# A nanobody against a Rhizobium TUDOR domain protein

A leucine ended the target's chain, offering a hydrophobic side chain at a site otherwise rich in charged residues and very small ones. The target was the hypervirulence associated protein TUDOR domain-containing protein from Rhizobium, possibly just one domain of it, and the binder was a nanobody (VHH).

Target sequence: MSKQLKKGDAVSWDASQEKTAGRVIRKQSSPTKIKGHKVKASASEPQYIVESDKSGKRAAHRPGELSKL

Starting nanobody: QVQLQESGGGLVQAGSSLRLACAATGSLGYVILTGWYRQAPGKQRGMVAIIFSSGIITYADSVKGRFTISRDNAKNTVYLQMNSLKPEDTATYYCHAAYADNPVVYRTIEQYWGQGTQVTVSS

The predicted pose of the binder on its target:
């Protein structure tokens, strides 16, 4: 079953040995950079840009790395 | 465990307002977020509004400017003020909440859902 997320959806992901919670900012279907780090997203392999609720920091994650809250 | 109880649903005419409430009781953990979701027959459950413990709020595009989520921490209650209601807003509205085991370092997240309250908007 494929995971389809929308802007604003609440998600969690694993960060080191803890979980992080936040929200989906957008689906990224093309290469981009976040804080100087390349994000190798494409139309066939999109990633989600997410924002941590506690830290406000953004990261890119593949769909399978996110759990819907 | 946690129980979420929705109230405030009903049958109203288009253009009307309703205020939903979600009261949390039980052995509450450390709240991460509380939100409202809705599901019309034959559709997947969709996010309407979420309020994080930090105070960050997010809305579905379809309700921005019409719906407002708010929180009363003293009553462990989250509200959804729904203005300018449309027939397309007709759905069962569910309260959802997520709690962590620890306020600093999350190792587990527990989720809870209410039973749902019906909102029907007639033209």
């Amino acid at each position: 079953m494929s995971k389809q997320l929308k802007k604003g959806d609440a998600v969690s992901w694993d960060a080191s040995q803890e979980k992080t919670a936040g929200r989906v900012i957008r689906k990224q279907s093309s290469p981009t950079k976040i804080k100087g780090h390349k994000v190798k997203a494409s139309a066939s392999e999109p990633q989600y840009i997410v924002e941590s609720d506690k830290s406000g920091k953004r990261a890119a994650h593949r769909p399978g790395e996110l759990s819907k809250l | 465990q946690v129980q979420l109880q929705e109230s405030g649903g009903g049958l109203v005419q288009a253009g009307s307002s309703l205020r939903l409430a979600c009261a949390a009781t039980g052995s509450l953990g450390y709240v991460i977020l509380t939100g409202w979701y809705r599901q019309a027959p034959g559709k997947q459950r969709g996010m309407v509004a979420i309020i994080f413990s930090s105070g960050i709020i997010t809305y579905a595009d379809s309700v921005k400017g019409r719906f407002t989520i708010s929180r009363d921490n003293a009553k462990n209650t989250v509200y959804l003020q729904m203005n300018s209601l449309k027939p397309e807003d007709t759905a069962t509205y569910y309260c959802h909440a997520a709690y962590a085991d620890n306020p600093v370092v999350y190792r587990t997240i527990e989720q809870y859902w209410g039973q749902g309250t019906q909102v029907t908007v007639s033209s």

All structures here were computed, and mutants were judged on predictions, not on measured affinities. Numbering ran sequentially along each chain, without an antibody numbering scheme. Each mutant was built from and compared with the reference, meaning the best design up to that point.

In the starting model, the binder's CDR2 lay over target A10, G22, R23 and D53. Its CDR3 ran along target E18 and K19 and reached K54, while binder L33, Y37, H96 and Q111 gathered around the target's terminal leucine, L69.

## CDR3 beside target E18, K19 and K54

With V105R on the binder, predicted affinity increased over the starting design. The valine had rested against target E18, and so did the arginine. No salt bridge appeared, so the contacts alone did not explain the gain, although a positive side chain plausibly suited an acidic neighbor. This mutant became the reference.

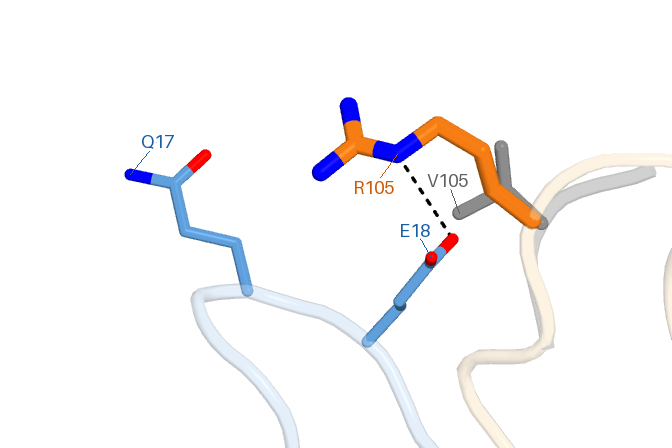
V105R beside target Q17 and E18, with the old side chain in gray, the new one in orange and target residues in blue. These views use one predicted model apiece and draw its polar contacts as dashes; the text goes by what most predictions agree on, which may be fewer bonds.

The R107K complex was predicted to bind about as tightly as the reference. Arginine and lysine each only grazed target K19, so the mutation exchanged one positive side chain for another at the margin of the site. It was not kept.

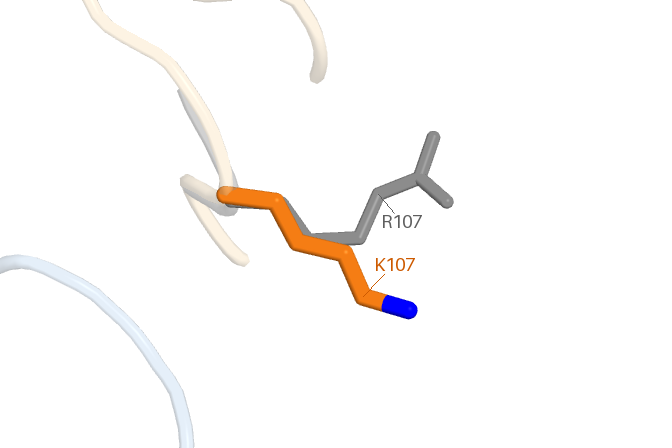
R107K, with no target residue close enough to be drawn.

The V104I mutant's modelled grip was essentially unchanged. Both residues hydrogen-bonded to target K54 through their own backbone, which probably left little for an extra methylene group to influence. Valine stayed.

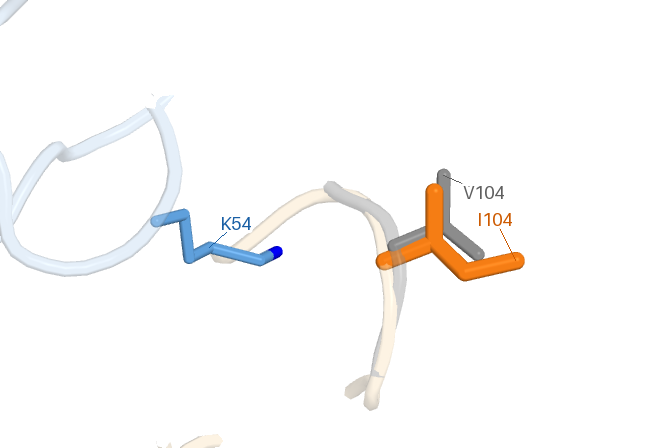
V104I with target K54.

## CDR2 and the framework over target G8 and R23

I56P left predicted affinity level with the reference. The isoleucine had lain against target R23, whereas the proline hardly reached it, and binder S54 gained a hydrogen bond to the backbone of target D53. Either the lost packing mattered little or the new bond offset it. The mutation was not carried forward.

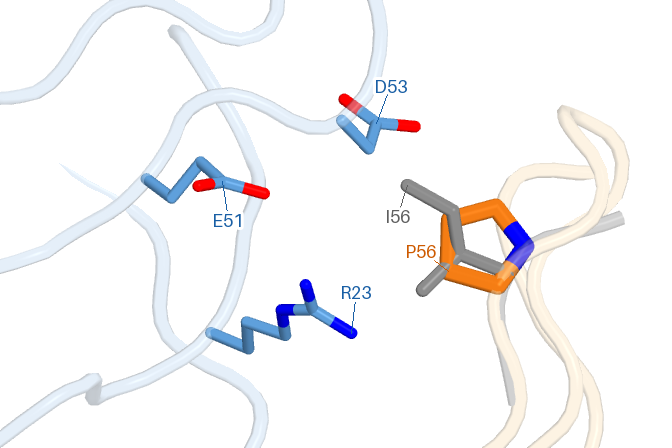
I56P with target R23, E51 and D53.

The T58L and T108L double mutant was predicted to bind far less tightly. The threonine at 58 had sat against target G8, but leucine leaned on target R23 instead, and position 108 made no lasting contact in either form. Binder M47, I50 and F52 lost their packing against target G8, A10 and R23, respectively, despite new hydrogen bonds from binder S54 and R105. A glycine lets a partner approach closely, so the larger leucine may have pried this patch apart, but T108L could not be cleared of blame. Both were dropped.

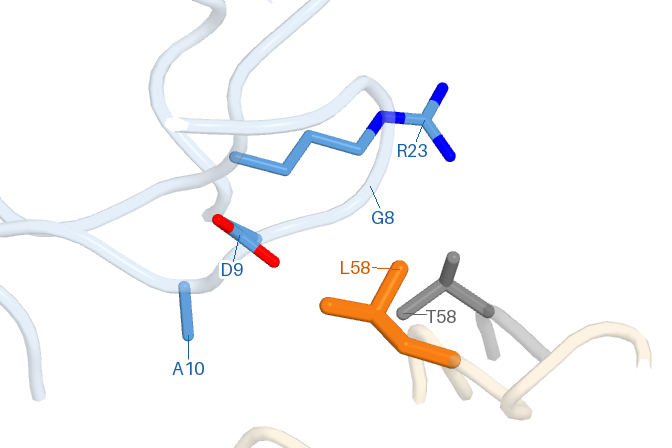
T58L with target G8, D9, A10 and R23.

With T58S alone, the computed grip was no tighter or looser than before. Serine kept the contact with target G8 and added a hydrogen bond to its backbone. That fitted a preference for small residues here, but the extra bond brought no evident gain, and threonine remained.

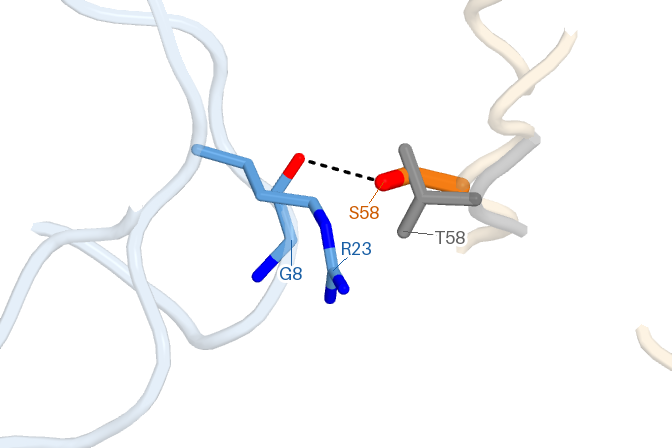
T58S with target G8 and R23.

## CDR1 and CDR3 around target L69 and K19

L33Y together with R107T lowered predicted affinity sharply. In the reference, binder L33 had nestled against target L69, and binder R107 had skimmed target K19. The mutant could not be placed reliably on the target, so there were no new contacts to interpret. Crowding by the tyrosine was a reasonable guess, though the two mutations were never separated. Neither was kept.

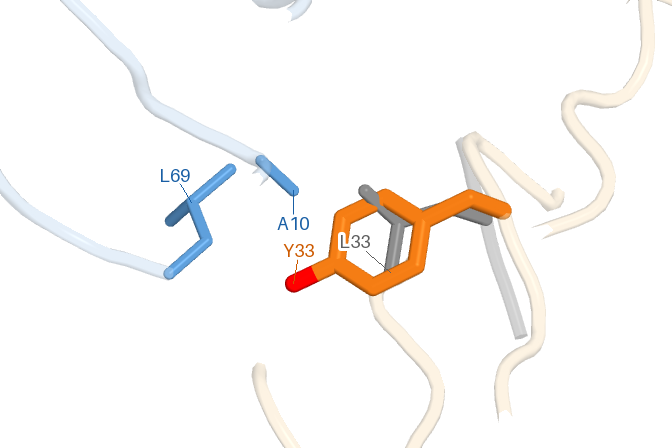
L33Y with target A10 and L69.

The I109P complex was also expected to bind far less tightly. The binder's side chain shifted from target K19 to L69, and two backbone hydrogen bonds vanished, one joining binder Y106 to target K19 and one joining binder V104 to target K54. In CDR2, I56 moved from target R23 to D53, and S54 gained a bond to the D53 backbone. Proline restricts the main chain and lacks an amide hydrogen, so it probably bent CDR3 out of position. It was discarded.

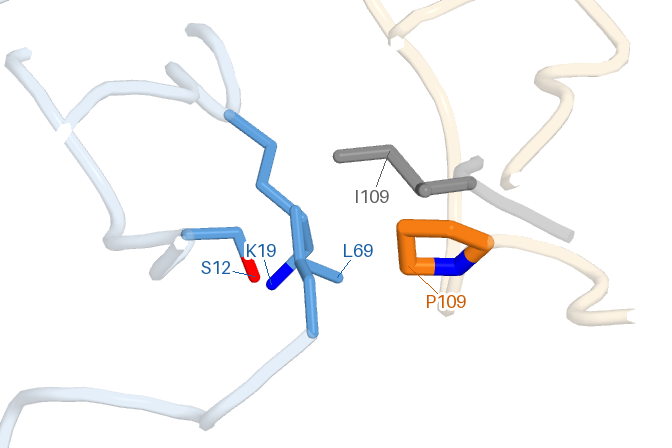
I109P with target S12, K19 and L69.

Y106E loosened the predicted grip. The tyrosine had lain against target K19 and K54 while making a backbone-to-backbone hydrogen bond with K19. Glutamate kept that bond and replaced the packing with a salt bridge to target K54. An exposed salt bridge often barely repays the cost of shedding water, and the negative charge may also have sat poorly at a site containing target E18 and D53. Tyrosine stayed.

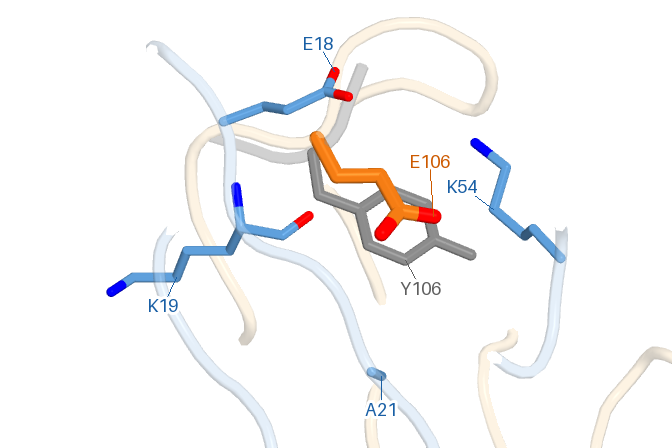
Y106E with target E18, K19, A21 and K54.

## The loops around target D53 and K54

Combining I32H with S53T cut predicted affinity severely. Binder I32 had lightly brushed target A21 and D53, and binder S53 had just reached target D53. The mutant gave no trustworthy arrangement of the complex. Such faint starting contacts did not explain the loss, which could not be assigned to either mutation. Both were dropped.

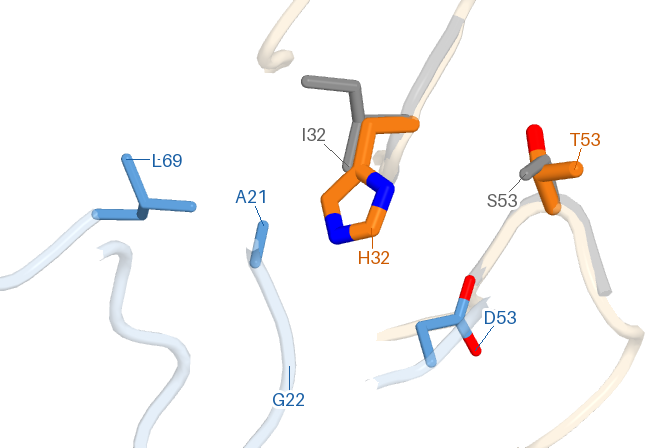
I32H and S53T with target A21, G22, D53 and L69.

The S54D complex was predicted to bind about as tightly as the reference. The binder's serine had hydrogen-bonded to target D53. Aspartate instead rested against that residue and formed a salt bridge with target R23, while binder T58 gained a hydrogen bond to the backbone of target G8. The gains and the loss seemed to balance, and serine was retained.

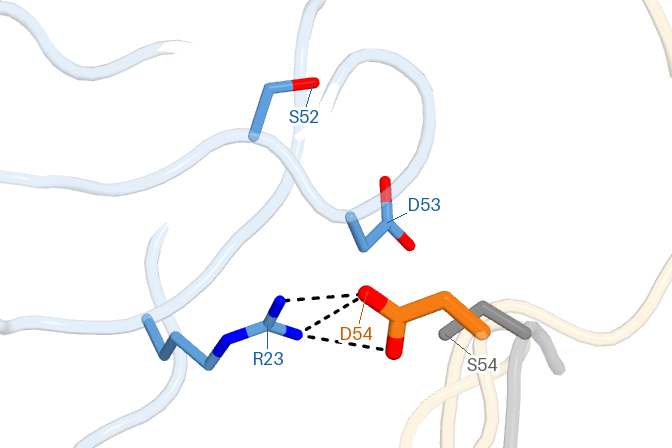
S54D with target R23, S52 and D53.

Y106R with I109L left the modelled grip much as before. Binder R106 preserved the tyrosine's backbone bond and its packing against target K19 and K54. It added a salt bridge to target D53 but came near the positive charge of target K54, effects that may have cancelled. Binder L109 lay against target K19 as isoleucine had, and binder S54 gained a bond to the backbone of target D53. The pair was not adopted.

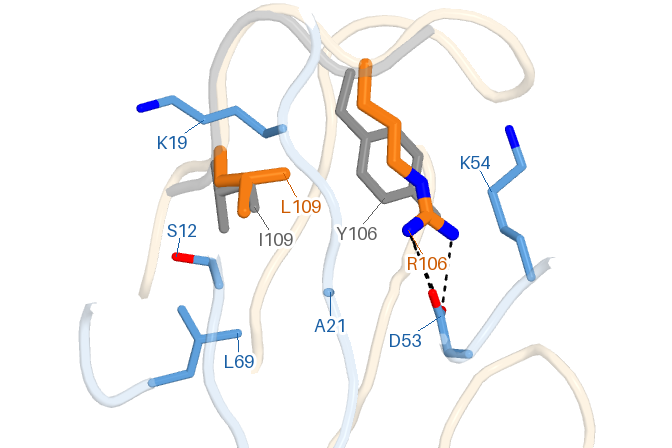
Y106R and I109L with target S12, K19, A21, D53, K54 and L69.

S53K raised predicted affinity above the reference. Like the serine, the lysine made only glancing contact with target D53, with no salt bridge. However, neighboring binder S54 now hydrogen-bonded to that aspartate through its backbone as well as its side chain. The lysine may have helped through longer-range attraction or by settling the loop. This mutant, carrying V105R and S53K, became the reference.

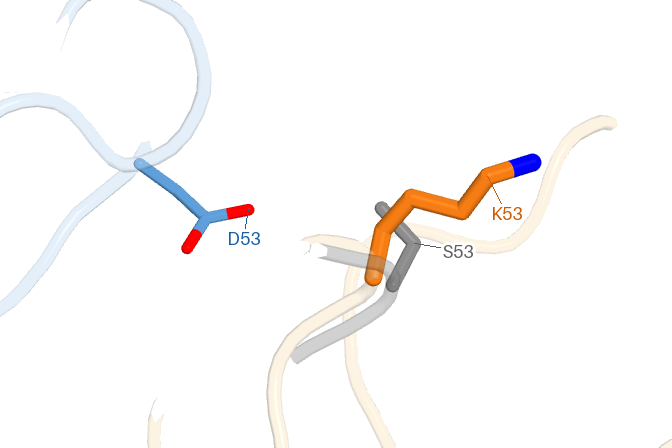
S53K with target D53.

The Y106S complex was expected to bind about as tightly as this new reference. Serine gave up the ring's packing against target K19 but kept the backbone-to-backbone bond. The ring therefore seemed dispensable, which suggested that the earlier glutamate had suffered from its charge more than from lost packing. Y106S was not kept.

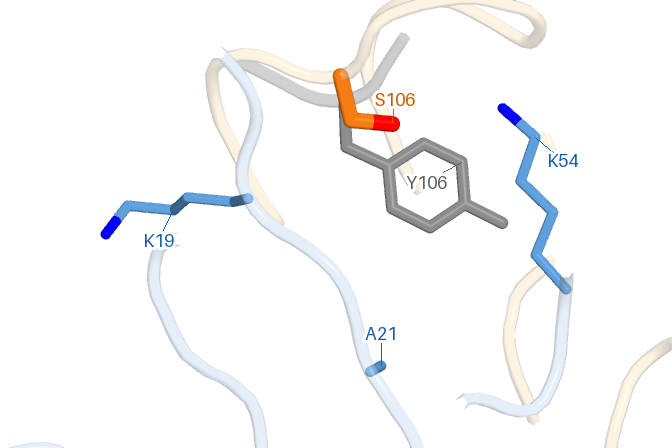
Y106S with target K19, A21 and K54.

The S54N mutant's predicted grip was looser than the reference's. Binder S54 had held target D53 through both backbone and side chain, whereas asparagine only bonded to that residue's backbone. Binder F52 also lost a contact it had been making with target A10. The longer amide apparently could not reproduce the serine's geometry and, unlike the earlier aspartate, had no salt bridge to compensate. It was rejected.

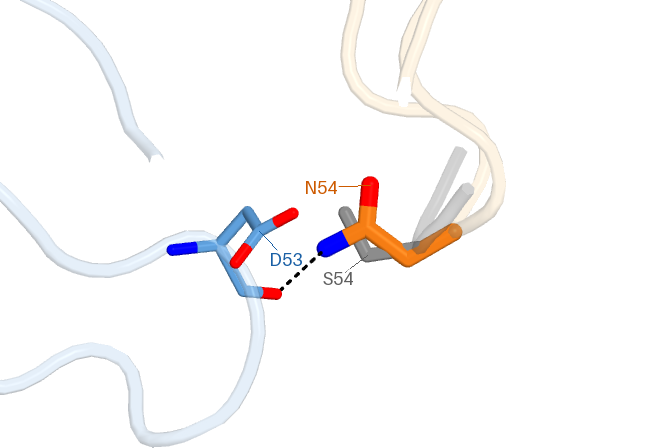
S54N with target D53.

S54G also decreased predicted affinity. Glycine made no persistent contact with the target, giving up the serine's bonds to target D53, and binder F52 again left target A10. Removing the hydroxyl and making the turn more flexible could both have contributed. Serine stayed.

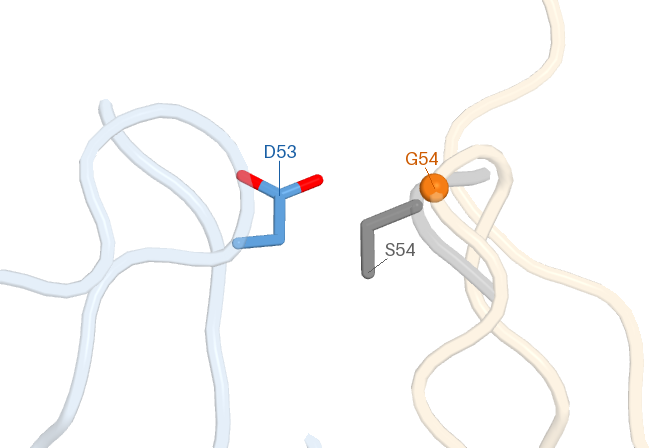
S54G with target D53.

## The target strand around K19 and the loop at D53

The T108S and I109F double mutant was predicted to bind more tightly than the reference. Binder I109 had packed only against target K19, but phenylalanine spread across target S12, K19, T20, A21 and L69. Position 108 went from no steady contact to a faint touch on target K19, and binder Y37 lost its hydrogen bond to the backbone of target L69. A flat ring suits a surface of small residues and aliphatic side chains, making F109 the likelier source of the gain, although it was not tested alone. Both mutations entered the reference.

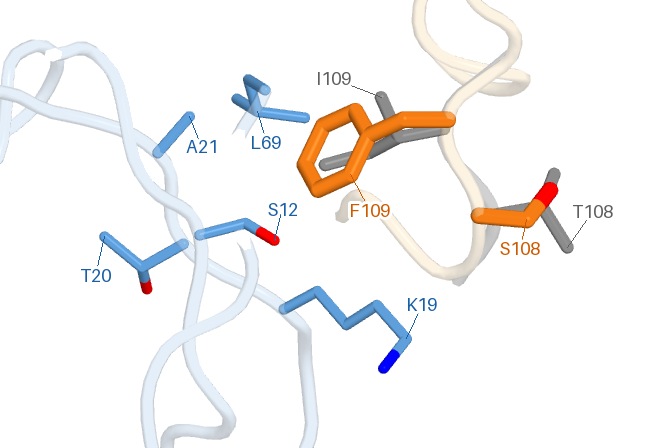
I109F and T108S with target S12, K19, T20, A21 and L69.

R105S with F109L loosened the modelled grip. Binder L109 touched only target K19, surrendering the ring's broad coverage. Binder S105 hydrogen-bonded to target E18 in place of the arginine's packing, and binder Y106 lost contact with target K54. Binder Y37 and H96 re-engaged target L69, evidently without making up the difference. Both positions had changed in earlier gains, so either mutation could have been responsible. Neither was kept.

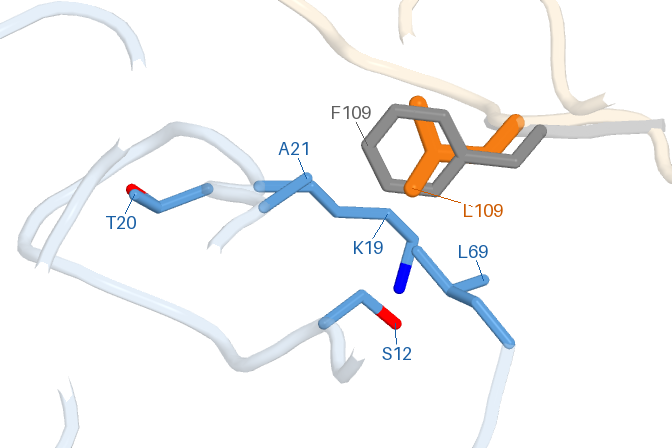
F109L with target S12, K19, T20, A21 and L69.

S54A with R107K lowered predicted affinity. Binder A54 kept the backbone hydrogen bond to target D53 and rested against it, as binder I56 now did too, but the side-chain bond was gone. Binder K107 skimmed target K19 just as arginine had. Since R107K alone had been neutral on an earlier reference, the missing hydroxyl was the more probable cause. The reference stood.

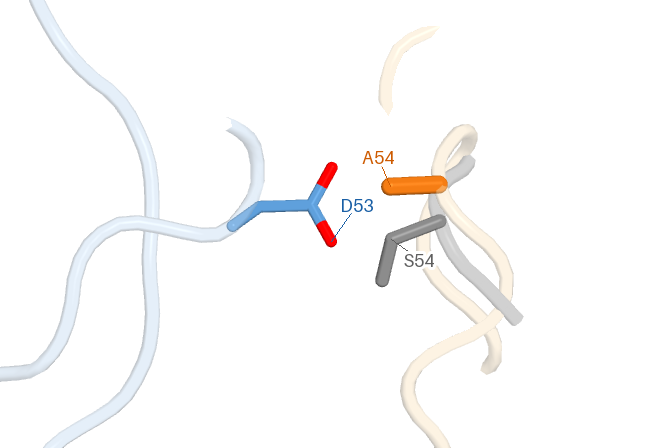
S54A with target D53.

## The whole interface

The best design overall carried S53K, V105R, T108S and I109F. It was predicted to bind far better than the starting nanobody, and its interface was modelled with confidence.

Final nanobody: QVQLQESGGGLVQAGSSLRLACAATGSLGYVILTGWYRQAPGKQRGMVAIIFKSGIITYADSVKGRFTISRDNAKNTVYLQMNSLKPEDTATYYCHAAYADNPVRYRSFEQYWGQGTQVTVSS

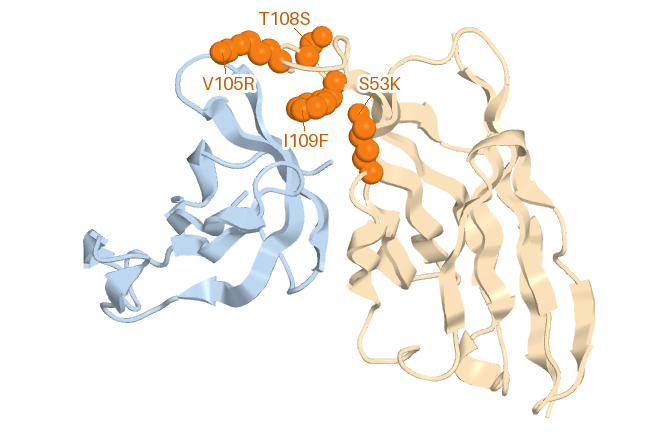
The final complex, with the target in pale blue, the binder in pale orange and side chains that differ from the start as orange spheres.

In CDR3, the predictions favored an aromatic ring at binder 109, introduced alongside S108, to cover the patch from target S12 and K19 to L69. They also favored arginine at 105 beside target E18. Binder 104 and 106 held target K54 and K19 through backbone hydrogen bonds and allowed some side-chain variation, as did the marginal position 107.

In CDR2, the predictions favored lysine at binder 53 and serine at 54, both facing target D53. Aspartate at 54 was tolerated when tried before the lysine was introduced. Binder I50 and F52, never mutated, supplied the packing over target A10, G22 and R23. Nearby, a small threonine or serine at binder 58 suited target G8, and binder L33 remained against target L69.

The predictions disfavored proline at binder 109, glutamate at 106, and asparagine, glycine or probably alanine at 54. They also warned against the pairs T58L with T108L, L33Y with R107T, I32H with S53T, and R105S with F109L. Overall, they favored broad hydrophobic coverage, intact backbone bonds and positive charge near target E18 and D53, while an added salt bridge was no guarantee of improvement.